# Editing a nanobody against an archaeal ArsR-type protein

The target is the HTH arsR-type domain-containing protein of Pyrodictium occultum: MVVMEVIFVEEHPLRARILQLLREHGAVYYSELLRSLEASRATLSWHLYVLLREGRVGAIRYRRYTIYYLRGRELEAVRSIAGRDRLFCSVLRDLAAGARPEEVAARYGISVRGLEGLRELARRLRGRLDEVCGEEQNVGE

The starting nanobody, numbered sequentially along its chain, is: EVQLVESGGGLVQAGESLRLSCAASGSISSVNYWGWYRQPPGKQREGVAAIFWNGDIEYAESVKGRFAISKANAKNTVYLQMNSLRPEDTAVYYCKVIYGEDAYWGQGTQVTVSS

Predicted complex (target, then binder):
């Protein structure tokens, strides 16, 4: 359903708070947003949809998580996620090198659905992953 | 910082056309979102037309078929072609731009449609 009434007249305080959390942390998981904000799932999901449509926020899936970040600050987002999950950079590098999602899924024990959006993120950053993930060391991994 | 300059408003008679322009200035490379909004007398501001970051275009039902939004990326300018104007289109028209993570609003331009 396409409804122009949802073209987003006012800057809602909840959206301002979402943007602030993303600035502070680089990337924030959906469950963390839900816990940090006094809002129902429906209300939070609506405001995230608005931010996604406006191009202010991006989303990826990783494992079973949905993770949000500020569009234009993808390197900060990768740094944040990599600090929490030490395989994340390897997953991104494989996708950036052209590995199929099925291969990556099998290699890391992640469902194909748990990689949604990661290939596009990896493509956007392929020449810059070393800035946030460090140089790859390919010795007997 | 982004500044928005709206132009093209005025007084017209029902059935006539106007073309609004909104130019974004400052050190910007690309705009994520262009929107036109309006505030009729005594009413809340409402959405009119938008170009989303993925290129999708949407219109308020009340203006479909009469208004057309377009942009010129080289000029960082969005346009609203308003045809077959009606008295109920009378409002202050605003443009909204999203650049990076921030939203910016123009100061508005008055459109008055007499019967």

All structures and binding effects here are computed predictions, not measurements.

## Variant 1

Do alanine 50 to isoleucine, glutamate 58 to aspartate and glutamate 101 to tryptophan raise binding over the template, the best design so far?

They don't; predicted binding falls sharply, and no reliable pose emerges. In the template, CDR2's Glu58 forms a salt bridge with target Arg53, and CDR3's Glu101 does so with target Arg23 and Arg73. Shortening one acid and removing the other may disrupt these pairings, though the added bulk at 50 could also matter.

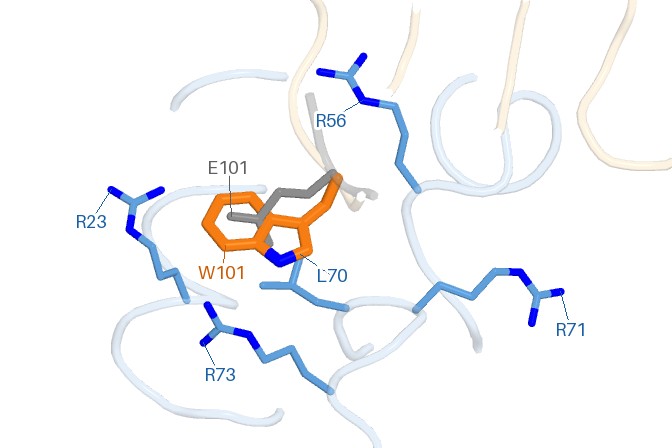
Glutamate 101 to tryptophan near target Arg23, Arg56 and Arg73, with the old side chain gray, the new one orange and target residues blue. Only one of the repeated predictions is pictured each time, with dashes for its possible hydrogen bonds; only those that persist from model to model count as bonds in the text.

## Variant 2

Are tyrosine 33 to lysine, phenylalanine 52 to tyrosine and isoleucine 98 to valine deleterious to binding?

Yes, severely so in the prediction, which cannot place the binder with confidence. The template's Tyr33 (CDR1) and Ile98 (CDR3) lie against target Glu54, while its Phe52 (CDR2) meets target Ile7 and Arg53. Lost packing is plausible, but no single edit can be blamed.

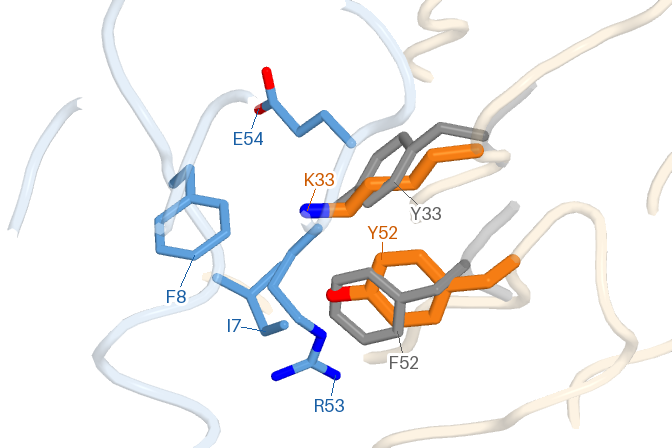
Phenylalanine 52 to tyrosine and tyrosine 33 to lysine, laid onto the template's pose near target Ile7, Arg53 and Glu54.

## Variant 3

Is the variant with tryptophan 53 to leucine, glutamate 58 to aspartate and glutamate 101 to threonine a stronger binder than the template?

No, it is predicted to be weaker, with an uncertain pose. The template's Trp53, in CDR2, hydrogen-bonds to the backbone of target Leu52 and rests on Arg53, Gly55 and Arg71. Leucine lacks its ring and polar NH, and both salt-bridging glutamates change too, so the cause is unresolved.

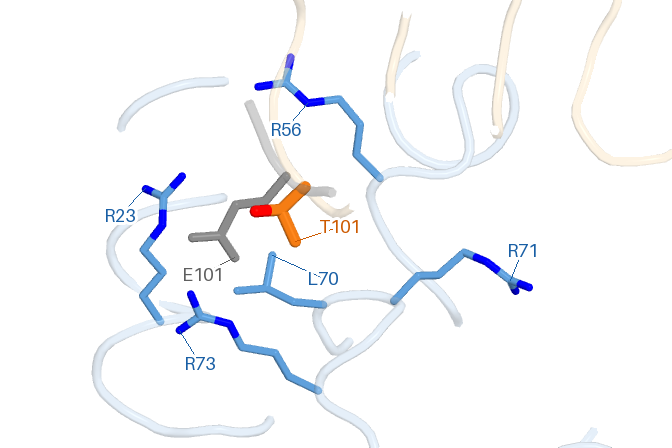
Glutamate 101 to threonine near target Arg23, Arg56 and Arg73.

## Variant 4

Do tyrosine 33 to phenylalanine, alanine 50 to glycine and phenylalanine 52 to tryptophan raise binding?

They don't; modelled binding drops steeply and the pose is unreliable. The binder loses a hydroxyl beside target Glu54 and a methyl that grazes target Met4, while gaining a larger ring where Phe52 meets target Ile7 and Arg53. Even edits that keep aromatic rings can be costly in combination.

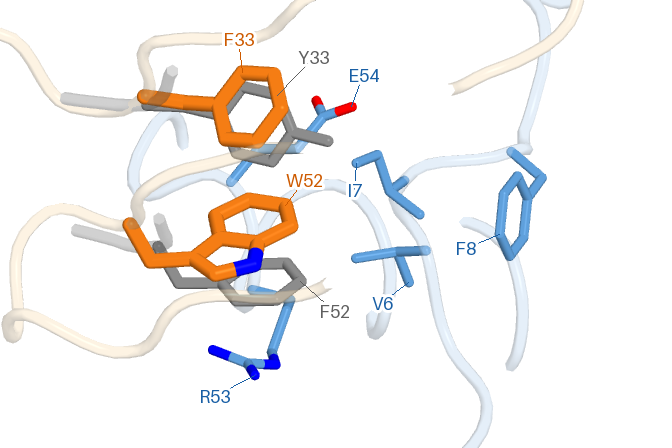
Phenylalanine 52 to tryptophan and tyrosine 33 to phenylalanine near target Ile7, Arg53 and Glu54.

## Variant 5

Is glutamate 58 to arginine deleterious to binding?

Yes, it is predicted to be. Binder Glu58 packs against target Val2 and Met4 and pairs with Arg53. Arginine instead brings a positive charge close to Arg53, so attraction probably turns into repulsion.

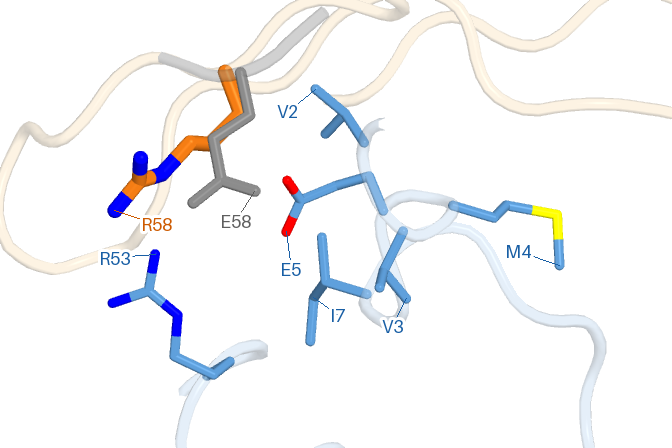
Glutamate 58 to arginine near target Val2, Met4 and Arg53.

## Variant 6

Is the tryptophan 53 to tyrosine variant a stronger binder than the template?

Yes, it is computed to be stronger, and it becomes the template. Tyr53 keeps the packing against target Gly55 and Arg71 and adds a hydrogen bond to Arg71. The bond to target Leu52 gives way to a backbone-to-backbone one with Arg53. A ring tipped with a hydroxyl seems to suit this arginine-lined spot, outweighing lost packing between framework Tyr37 and target Val9.

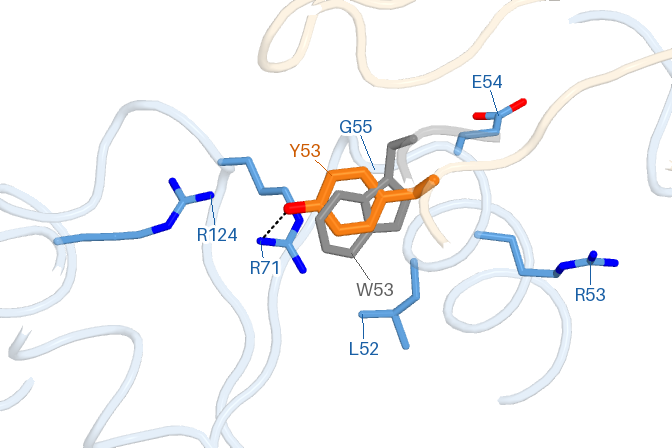
Tryptophan 53 to tyrosine near target Arg53, Gly55 and Arg71.

## Variant 7

Do phenylalanine 52 to leucine, glycine 55 to aspartate, isoleucine 98 to tyrosine and glycine 100 to tyrosine raise binding?

They do in the prediction, and all are carried forward. In CDR3, Tyr98 keeps isoleucine's packing against target Glu54 and Arg56 and hydrogen-bonds to both. Tyr100 lies against target Arg71 and Gly72, where glycine offered almost nothing. In CDR2, Leu52 touches target Val6 and Arg53, and Asp55 makes no lasting contact.

Framework Tyr37 and Arg45 gain contact with target Val9, while binder Lys96 loses its salt bridge to Glu54. The tyrosines are plausible contributors, but this variant cannot apportion credit.

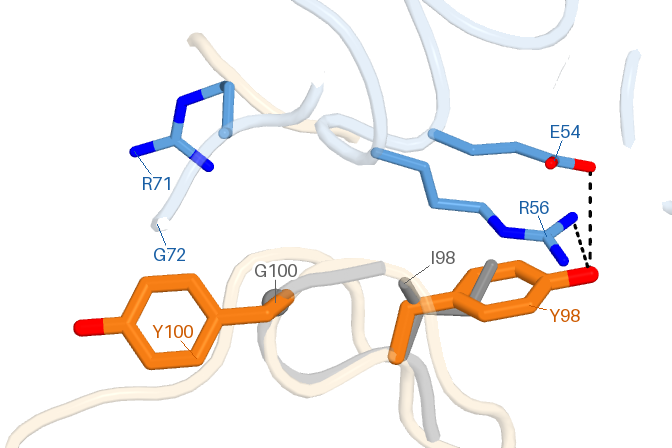
Isoleucine 98 to tyrosine and glycine 100 to tyrosine near target Glu54, Arg56, Arg71 and Gly72.

## Variant 8

Are tyrosine 53 to tryptophan, tyrosine 98 to asparagine and tyrosine 100 to phenylalanine deleterious to binding?

Yes, the predicted loss is large. Trp53 lacks the hydrogen bonds that tyrosine makes to target Arg71 and, in this template, Arg124. Asn98 bonds to the backbone of target Glu54 but not to Arg56, and Phe100 touches only target Gly72. The binder shifts, and its Tyr37 lets go of target Ile7, Phe8 and Val9. Together, the tyrosines may help hold its position.

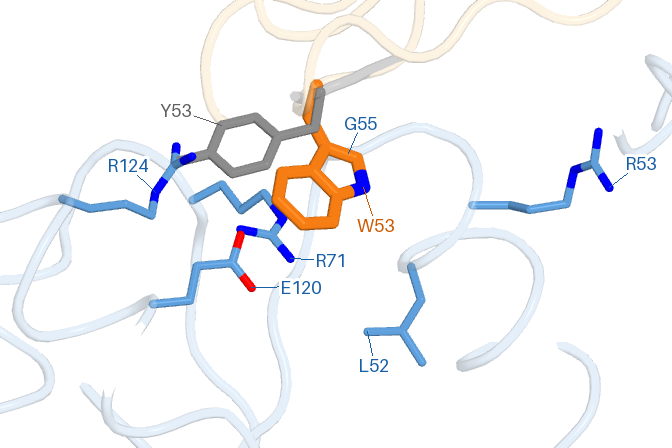
Tyrosine 53 to tryptophan near target Arg71, Glu120 and Arg124, with the old binder laid onto the new pose.

## Variant 9

Is the tyrosine 98 to isoleucine variant a stronger binder than the template?

No, it is modelled as weaker. Isoleucine still packs against target Glu54 and Arg56, but its side chain cannot hydrogen-bond. Binder Lys96 recovers its salt bridge to Glu54, while the framework loses contacts with target Phe8 and Val9. This lone reversal shows that Tyr98 contributes, probably by combining packing with polar bonds.

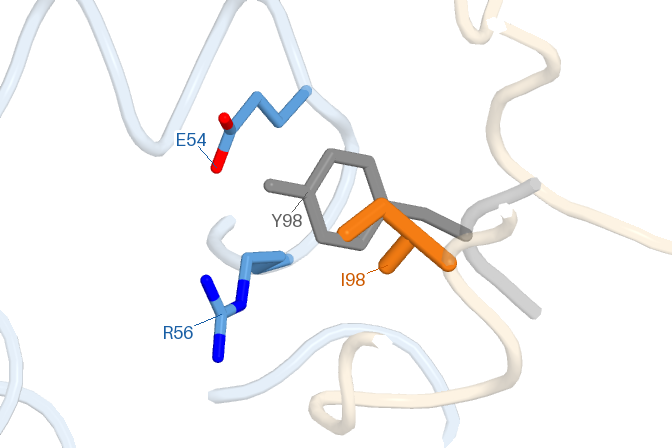
Tyrosine 98 to isoleucine beside target Glu54 and Arg56.

## Variant 10

Do valine 31 to isoleucine, leucine 52 to phenylalanine and aspartate 102 to leucine raise binding?

They do, by prediction, and this variant becomes the template. The restored Phe52 adds target Glu54 to leucine's contacts with Val6 and Arg53. Binder Glu58 gains packing against Val6 and Arg53 but loses a hydrogen bond to Val6, as Tyr98 does to Glu54. Neither Ile31 (CDR1) nor Leu102 (CDR3) steadily touches the target. Fuller packing around 52 may explain the gain, though indirect effects remain possible.

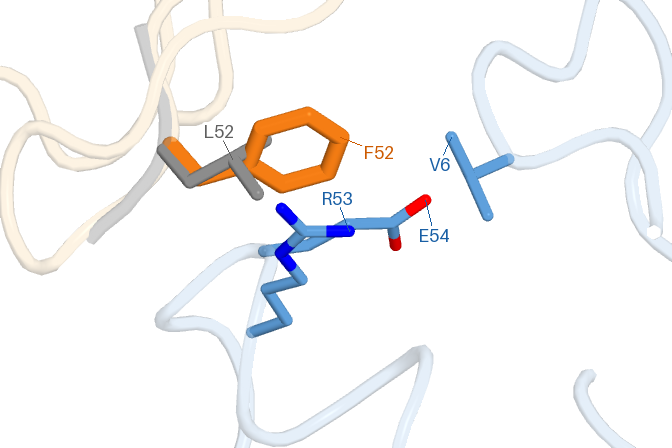
Leucine 52 to phenylalanine beside target Val6, Arg53 and Glu54.

## Variant 11

Are alanine 50 to leucine, tyrosine 53 to tryptophan and tyrosine 59 to tryptophan deleterious to binding?

Yes, heavily so in the model, which finds no dependable arrangement. The template's Ala50 already rests against target Ile7, and its Tyr59 brushes the same residue, so larger side chains may crowd it. These CDR2 edits also remove the Tyr53 hydroxyl.

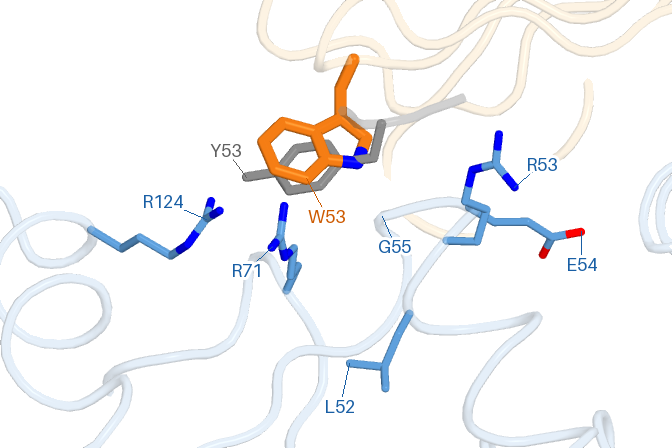
Tyrosine 53 to tryptophan near target Arg53, Arg71 and Arg124.

## Variant 12

Is the variant with alanine 50 to tyrosine, tyrosine 53 to aspartate and aspartate 56 to tryptophan a stronger binder than the template?

No, it is predicted to be far weaker, and its placement is uncertain. CDR2 loses Asp56's salt bridge to target Arg53 and the ring covering target Gly55 and Arg71, while gaining bulk beside target Ile7. Any of these could contribute. An acid at 53, attractive as it seems near arginines, does not rescue the combination.

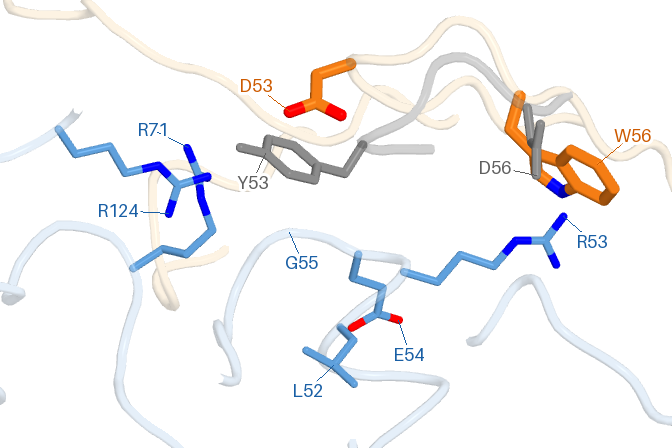
Tyrosine 53 to aspartate and aspartate 56 to tryptophan, laid onto the template's pose near target Arg53, Arg71 and Arg124.

## Variant 13

Do phenylalanine 52 to isoleucine, tyrosine 53 to tryptophan and glutamate 58 to lysine raise binding?

They don't; computed binding is much lower. Ile52 only skims target Ile7 and Arg53, and Trp53 packs without tyrosine's hydrogen bonds. Lys58 puts a like charge beside target Arg53, as arginine did in variant 5. The pose moves, and binder Tyr37 loses its contacts with target Ile7 and its bond to Phe8.

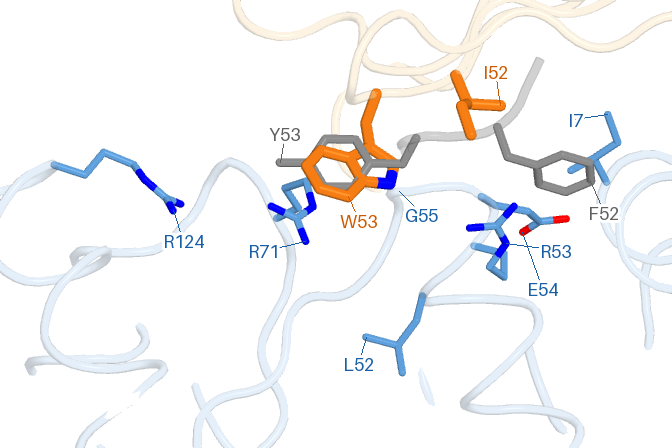
Tyrosine 53 to tryptophan and phenylalanine 52 to isoleucine near target Ile7, Arg53 and Arg71.

## Variant 14

Is tyrosine 53 to glutamine deleterious to binding?

Yes, predicted binding declines. Gln53 hydrogen-bonds to the backbone of target Leu52 and Arg53, but loses the packing on Gly55 and Arg71 and the bonds to Arg71 and Arg124. The binder shifts, its Arg45 pairing with target Glu10 as its Tyr37 loses contacts along Ile7 to Val9. Since tryptophan also trails tyrosine, this site appears to reward ring and hydroxyl together.

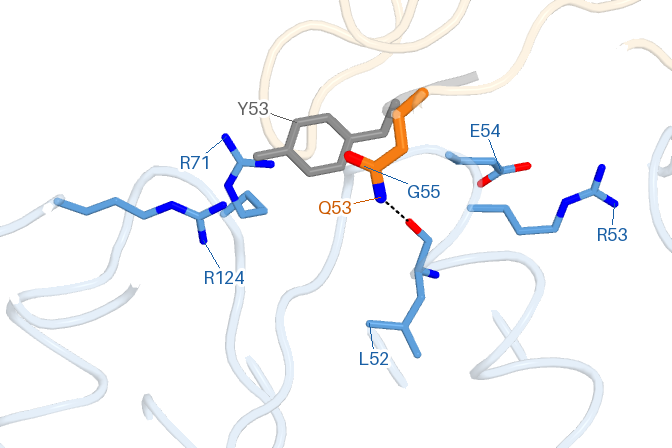
Tyrosine 53 to glutamine near target Leu52, Arg53, Arg71 and Arg124.

## Variant 15

Is the variant with tyrosine 33 to glutamine, phenylalanine 52 to leucine, tyrosine 98 to isoleucine and tyrosine 100 to asparagine a stronger binder than the template?

No, it is expected to be much weaker. Gln33 gains hydrogen bonds to the backbone of target Arg53 and Glu54, but Leu52 makes only glancing contact, Ile98 loses the bond to target Arg56, and Asn100 no longer reaches target Arg71. The pose changes, again loosening binder Tyr37. The new polar bonds apparently cannot offset the lost aromatic contacts.

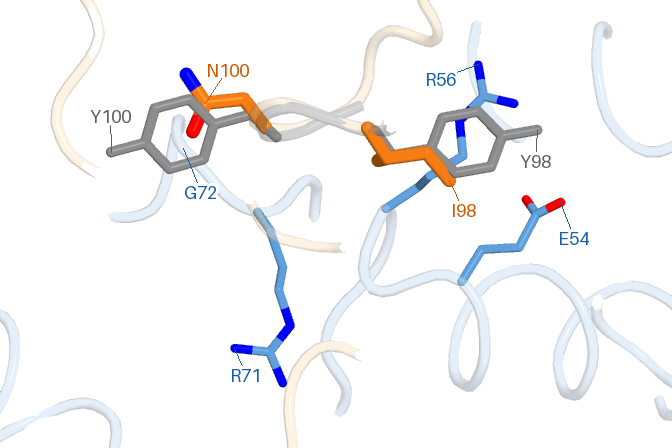
Tyrosine 100 to asparagine and tyrosine 98 to isoleucine near target Glu54, Arg56, Arg71 and Gly72.

## What this target wants from a binder

Variant 10 is the best design, with a confidently modelled interface and predicted binding far above the start. It carries the new residues Ile31, Tyr53, Asp55, Tyr98, Tyr100 and Leu102.

Its sequence is: EVQLVESGGGLVQAGESLRLSCAASGSISSINYWGWYRQPPGKQREGVAAIFYNDDIEYAESVKGRFAISKANAKNTVYLQMNSLRPEDTAVYYCKVYYYELAYWGQGTQVTVSS

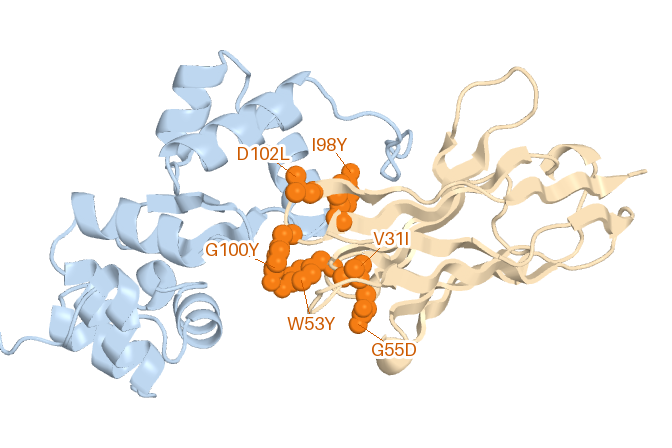
The final complex, with the target pale blue, the binder pale orange and side chains that differ from the start as orange spheres.

The predictions favor tyrosines that both pack and hydrogen-bond to the target's arginines: binder position 53 at Arg71 and Arg124, and position 98 at Arg56. They also favor an acid at binder position 58, facing target Arg53. These preferences each rest on single edits.

Less directly, they support binder Tyr100 against target Arg71 and Gly72, Phe52 against Val6, Arg53 and Glu54, Tyr33 against Glu54, and Asp56 paired with Arg53. Binder Asn32 and Glu101 bond to the backbone of target Gly55 and Arg56, respectively. Framework Tyr37 holds the target loop from Ile7 to Val9, a grip that loosens in several weaker variants.

The predictions argue against positive charge at binder position 58 and against replacing Tyr53 or Tyr98. Bulk at position 50 also looks risky, though it is only tested alongside other edits.